# Minibinder swaps against a DUF86 domain-containing protein

The target was a DUF86 domain-containing protein.

Target sequence: MQRDRAYMLDIIEAAKLAVSYIENKRKEDFLNDIQCQDAVIRRLEIIGEAARRITDETMTAFPSLPWREMIGIRNIMIHEYNDVDLDIVFKTVQKDLPSLIKSLEEILK

Starting binder: HIDKEKALKYLKLLRKYISGFAGKILAGALERAIERESDRAIKIAKRLFDLKGDTFSISALEKLYEVAKAVGAEETAKKIAEEIEKKKQ

Structure prediction before any mutation:
Amino acid sequence: MQRDRAYMLDIIEAAKLAVSYIENKRKEDFLNDIQCQDAVIRRLEIIGEAARRITDETMTAFPSLPWREMIGIRNIMIHEYNDVDLDIVFKTVQKDLPSLIKSLEEILK
Amino acid sequence: HIDKEKALKYLKLLRKYISGFAGKILAGALERAIERESDRAIKIAKRLFDLKGDTFSISALEKLYEVAKAVGAEETAKKIAEEIEKKKQ
Repeated sequence: MQRDRAYMLDIIEAAKLAVSYIENKRKEDFLNDIQCQDAVIRRLEIIGEAARRITDETMTAFPSLPWREMIGIRNIMIHEYNDVDLDIVFKTVQKDLPSLIKSLEEILK
Repeated sequence: HIDKEKALKYLKLLRKYISGFAGKILAGALERAIERESDRAIKIAKRLFDLKGDTFSISALEKLYEVAKAVGAEETAKKIAEEIEKKKQ
């Protein structure tokens, strides 16, 4: 309960940082910036790790959130990163993370 | 032996059914593993089924089945076939 809220805040913080890292970047800039790529990947890992620690009770209470997607992204970044398409990572940060942040902020009101 | 052409064909068709950012990243990683003719394609196909398999329609599962067979992911292919039969009931 209180710990789940702390994990949701961790997700929000990591997601906001990832978005900020690519804010005002073109995809081409991101693809040529290994330091930025590593920073984004680390934030995605943190999102998944925090989500993995959230209780089933909380996930059941908010079934519209993409819990399985968040947990799954950690496993991808840790185990499959050599095959990861960075174009898709850039789009995920740009297109999907802002709505995740908004949804989590609404829950934590 | 990966049937690369068949695997890429059915993966392209499957990708239109994939929602969610982790599923999309896995599908991209699977494509790259297939292009490289890497046996990591077996593991990535399994991860995609584990992540999305219970939410896929029969049509999407049939496409994933063809991908799994084409990359040599025999155990995953069996589990997909079981899920297809479960959904028909």

All structures and changes in binding described here came from prediction, and none was measured.

## Phe21 to Glu and Ile44 to Met

In the starting binder, the first reference, Phe21 on helix 2 lay against the target's Pro66, Glu69, Met70, Ile73, Thr92 and Asp96. Ile44 on helix 3 touched target Glu80 and Asp83. The mutant was computed to be strongly unfavorable, with no reliable binding pose. Placing a carboxylate in a partly nonpolar site flanked by acids was the likelier cause, though neither swap was tested alone.

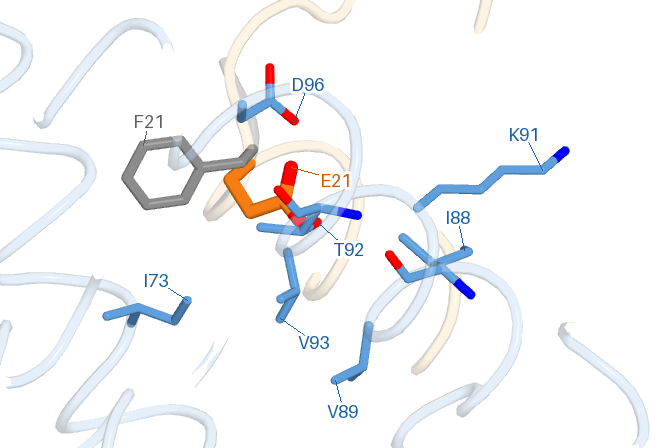
Phe21 to Glu laid onto the reference pose near target Ile73, Thr92 and Asp96, with the old side chain gray, the new one orange and target residues blue. Only one of the repeated predictions is pictured each time, with dashes for its possible hydrogen bonds; some don't hold up in repeat predictions, and the text doesn't count them.

## Tyr17 to Glu and Lys24 to Arg

Tyr17 on helix 1 had no lasting target contact, and Lys24 on helix 2 only grazed target Ile88. Together the swaps were computed to be favorable, and the mutant became the reference. Glu17 stayed clear of the target, while Arg24 formed a salt bridge with target Asp96. That charge pair plausibly helped, although Glu17 may have contributed indirectly.

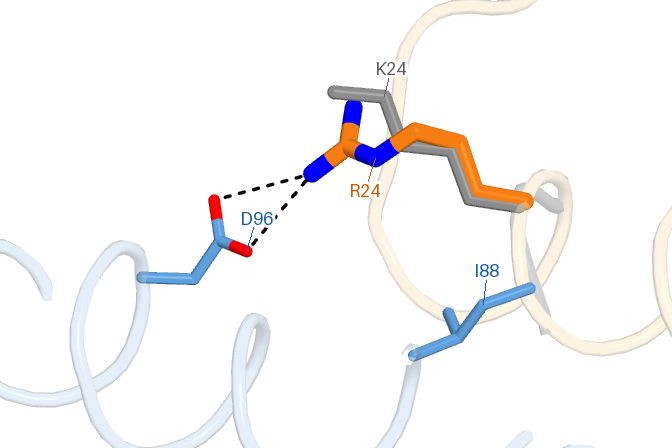
Lys24 to Arg, with target Ile88 and Asp96.

## Tyr10 to Phe and Ala73 to Asp

Neither the binder's Tyr10, on helix 1, nor its Ala73, in a loop, contacted the target consistently. The computed effect was neutral, and the reference stood. Both new side chains also stayed off the interface.

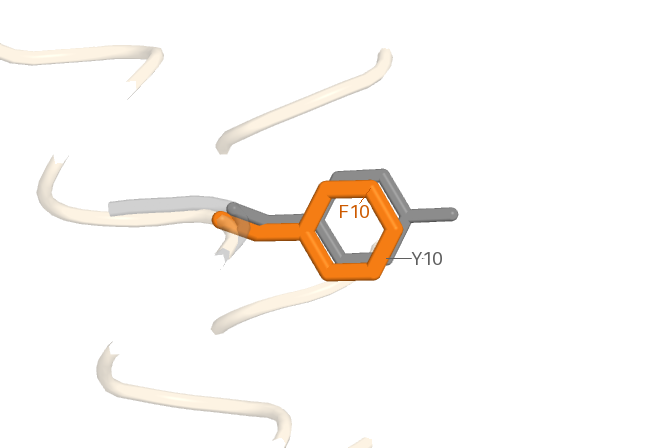
Tyr10 to Phe, with no target residue near enough to draw.

## Gly20 to Tyr and Ala29 to Asn

Gly20, in the loop before helix 2, brushed target Glu69, and Ala29 rested against target Asp83. This pair was computed to be highly unfavorable, and the model could not place the binder with confidence. The loop may have needed glycine's flexibility, or Asn29 may have crowded the interface.

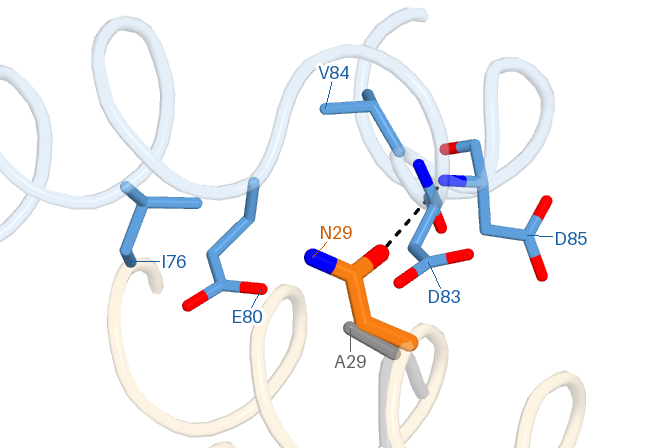
Ala29 to Asn, with target Ile76, Glu80, Asp83, Val84 and Asp85.

## Gly23 to Ala and Leu26 to Ala

On helix 2, Gly23 made a backbone hydrogen bond to target Glu69, and Leu26 leaned on target Ile76. The computed change was favorable, so both alanines were carried forward. Each kept its predecessor's contact. Binder Leu51 regained packing against target Arg68, while binder Arg40 and Lys43 lost salt bridges to target Asp83 and Glu80, respectively. Ala23 may have steadied the helix, or the smaller Ala26 may have eased the fit.

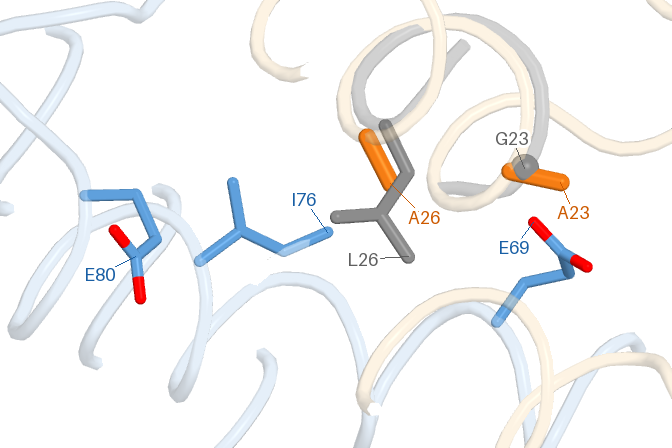
Gly23 to Ala and Leu26 to Ala, with target Glu69, Ile76 and Glu80.

## Ile25 to Val and Ala26 to Pro

Ile25 sat among the target's Ile73, Met77, Val84, Ile88 and Thr92, and Ala26 touched target Ile76. The mutant was computed to be very unfavorable and had no dependable pose. Proline lacks the amide hydrogen needed within a helix and probably distorted helix 2, while the shorter valine may have underfilled its site.

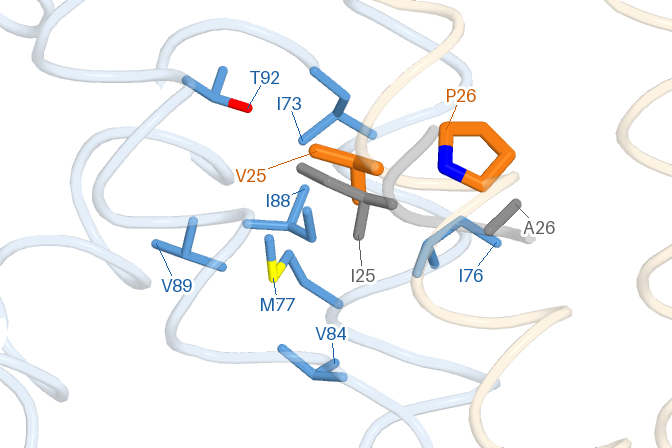
Ile25 to Val and Ala26 to Pro, with target Ile73, Ile76, Met77, Val84 and Ile88.

## Ser19 to Asn

Ser19, in the loop before helix 2, made only glancing contact with target Glu69. Predicted binding was essentially unchanged, and serine stayed. Asn19 was just as peripheral.

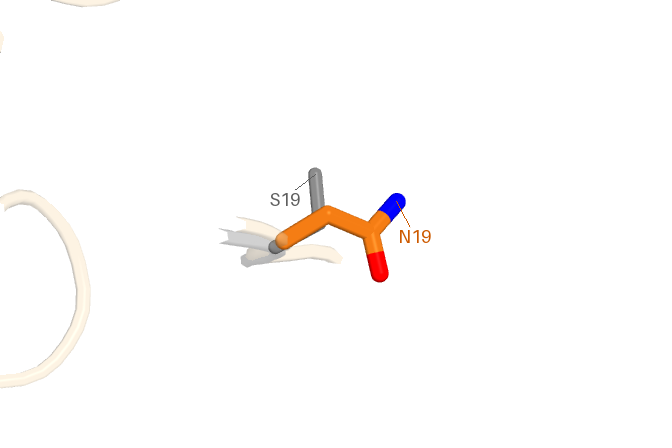
Ser19 to Asn, with no target residue within drawing range.

## Ala23 to Pro and Arg36 to Gln

Ala23 hydrogen-bonded through its backbone to target Glu69, and Arg36, further along helix 2, paired with target Asp83. These swaps were computed to be unfavorable. Pro23 touched Glu69 but could not donate a hydrogen bond, and Gln36 scarcely reached Asp83. Either loss could have mattered, even though binder Arg40 took up a salt bridge with Asp83.

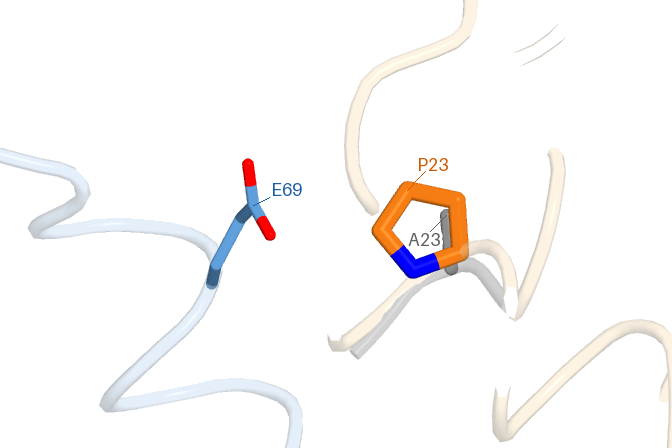
Ala23 to Pro, with target Glu69.

## Ala22 to Phe and Leu51 to Phe

Ala22 fitted against target Glu69 and Ile73, with a backbone hydrogen bond to the former. Leu51 on helix 3 packed against target Arg68 and bonded to it through the backbone. The computed result was sharply unfavorable. Both rings reached target Gly72, and Phe22 also reached Ile76, but binder Ala23 lost its bond to target Glu69 and binder Ile25 left target Val84. The added bulk probably shifted helix 2 out of position.

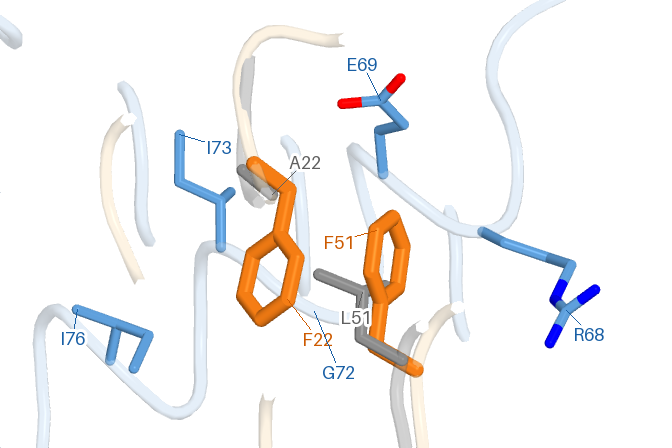
Ala22 to Phe and Leu51 to Phe, with target Arg68, Glu69, Gly72, Ile73 and Ile76.

## Arg15 to Lys and Arg36 to Met

Arg15 on helix 1 skimmed target Ile88, and Arg36 held its salt bridge with target Asp83. The mutant was computed to be unfavorable. Neither new residue kept a stable target contact. Losing the charge at position 36 seemed the likelier cost, despite new salt bridges from binder Arg40 and Lys43 to target Asp83 and Glu80.

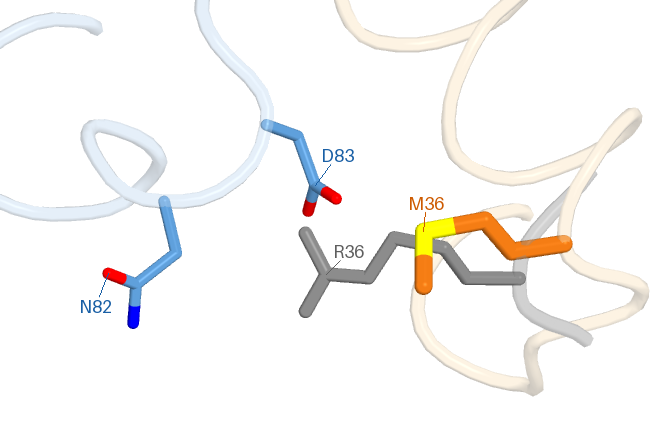
Arg36 to Met, with target Asn82 and Asp83.

## Arg32 to Tyr and Arg40 to Leu

Arg32 on helix 2 lay against target Asp83 and Asp85 and hydrogen-bonded to the backbone of target Val84. Arg40 on helix 3 paired with target Glu80. Replacing both was computed to be heavily unfavorable, leaving no credible pose. Removing two positive charges opposite this acidic stretch probably cost the binder an anchor.

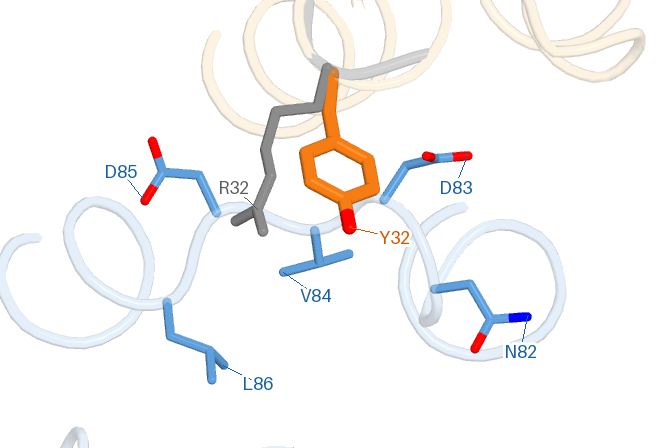
Arg32 to Tyr laid onto the reference pose, with target Asn82, Asp83, Val84 and Asp85.

## Lys52 to Tyr and Asp54 to Gln

On helix 3, Lys52 formed a salt bridge with target Glu69, and Asp54 formed one with target Arg68. The computed effect was unfavorable. Tyr52 touched both target residues and hydrogen-bonded to the Arg68 backbone, but Gln54 made little contact, and binder Asp50 lost its backbone bond to Arg68. The neutral contacts apparently did not make up for the charge pairs.

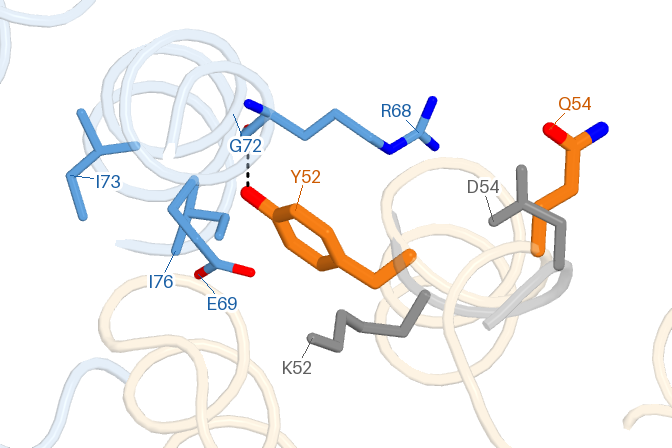
Lys52 to Tyr and Asp54 to Gln, with target Arg68, Glu69 and Gly72.

## Ala22 to Ser

Ala22 nestled against target Glu69 and Ile73. This single swap was computed to be strongly unfavorable. Ser22 kept those contacts and added a hydrogen bond to Glu69, while binder Asp50 lost its bond to target Arg68 and binder Leu51 lost its packing there. Burying a hydroxyl may have been costly, but the contacts did not fully explain so large a drop.

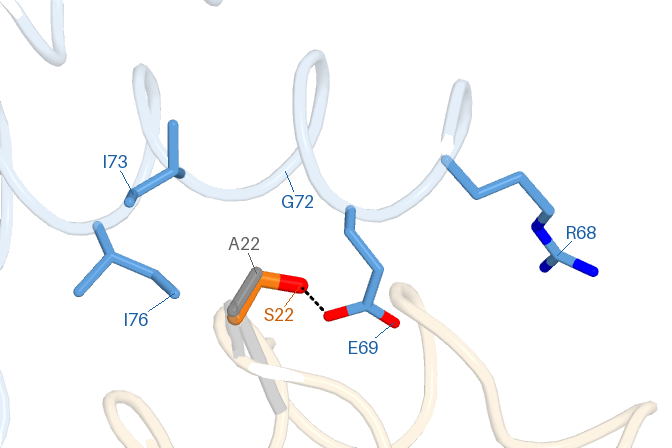
Ala22 to Ser, with target Arg68, Glu69, Gly72 and Ile73.

## Ile25 to Gln

Ile25 occupied the mostly nonpolar patch formed by target Ile73, Met77, Val84, Ile88 and Thr92. Glutamine was computed to be favorable here and entered the reference. It retained those contacts except Thr92, added target Ile76 and Asp85, and hydrogen-bonded to the Asp85 backbone. Binder Arg32 also gained a bond to the backbone of target Asp83. Glutamine's methylenes probably preserved the packing while its amide reached the patch's polar rim.

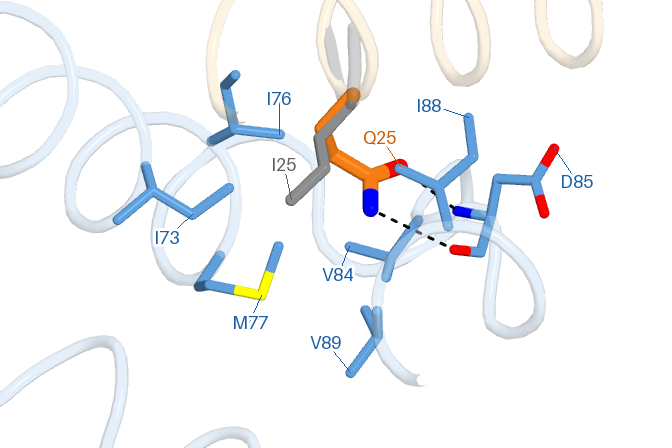
Ile25 to Gln, with target Ile73, Ile76, Met77, Val84, Asp85 and Ile88.

## Arg36 to Thr and Leu51 to Pro

Arg36 paired with target Asp83, and Leu51 held target Arg68 through packing and a backbone hydrogen bond. The mutant was computed to be markedly unfavorable. Both positions lost steady contact with the target, and binder Asp50 let go of Arg68 too. Proline probably disturbed helix 3, on top of the missing salt bridge.

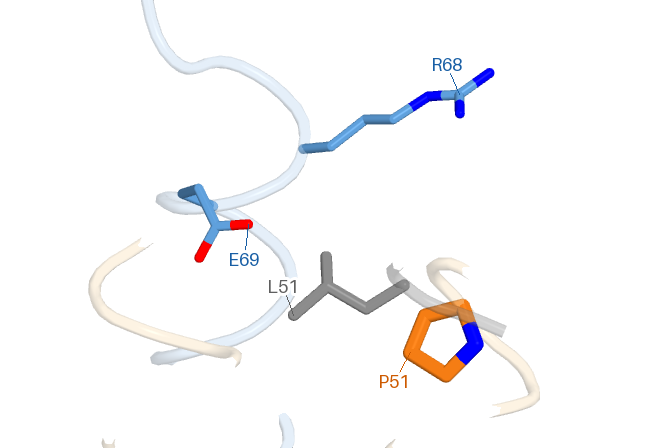
Leu51 to Pro, with target Arg68 and Glu69.

## Ile44 to Leu and Arg47 to Glu

Ile44 touched target Glu80 and Asp83, while Arg47 lay against target His79 and formed a salt bridge with Glu80. The computed change was severely unfavorable. Leu44 kept only Glu80, and Glu47 put a negative charge beside that same acid. Repulsion was the likely main cause, though the leucine's share was unknown.

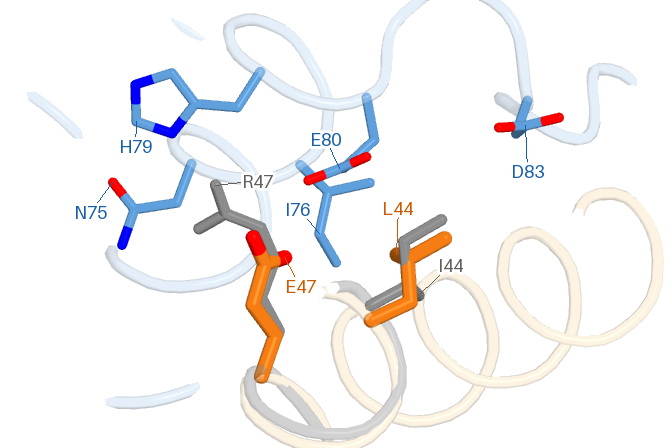
Ile44 to Leu and Arg47 to Glu, with target His79, Glu80 and Asp83.

## The final design

The best design carried Tyr17 to Glu, Gly23 to Ala, Lys24 to Arg, Ile25 to Gln and Leu26 to Ala. It was computed to be far more favorable than the start, with a confidently modelled interface.

Final binder: HIDKEKALKYLKLLRKEISGFAARQAAGALERAIERESDRAIKIAKRLFDLKGDTFSISALEKLYEVAKAVGAEETAKKIAEEIEKKKQ

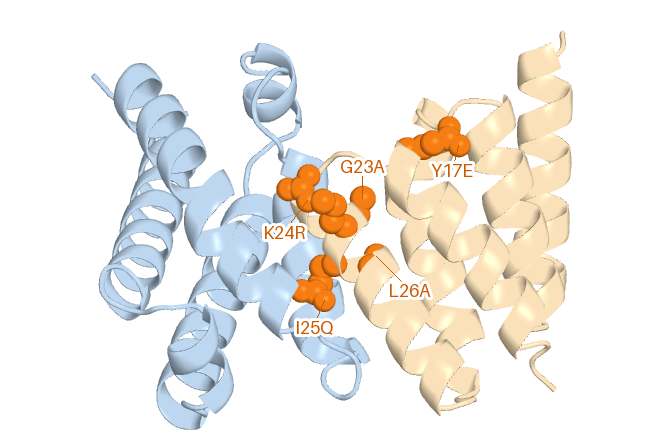
The final complex, with the target pale blue, the binder pale orange and side chains that differ from the start as orange spheres.

## What this target wants from a binder

The predictions favored a close-fitting helix 2. Binder Phe21 covered the site around target Met70 and Ile73, small nonpolar Ala22 sat against target Glu69 and Ile73, and the backbone at positions 21 to 23 bonded to Glu69. Position 25 did best with glutamine, which combined packing with a hydrogen bond to the target's Asp85 backbone. Only the preferences at 22 and 25 rested on single swaps.

Around this core, the predictions favored complementary charges: binder Arg24 opposite target Asp96, Arg32 and Arg36 near target Asp83, Arg40 and Arg47 at target Glu80, Lys52 at target Glu69, and Asp54 at target Arg68. Binder Ile44 and Leu51 added packing from helix 3.

The predictions argued against prolines in the contacting helices, acids facing the target's acids, loss of these charge pairs, and a hydroxyl or bulky ring at position 22. Extra contacts alone did not reliably improve predicted binding.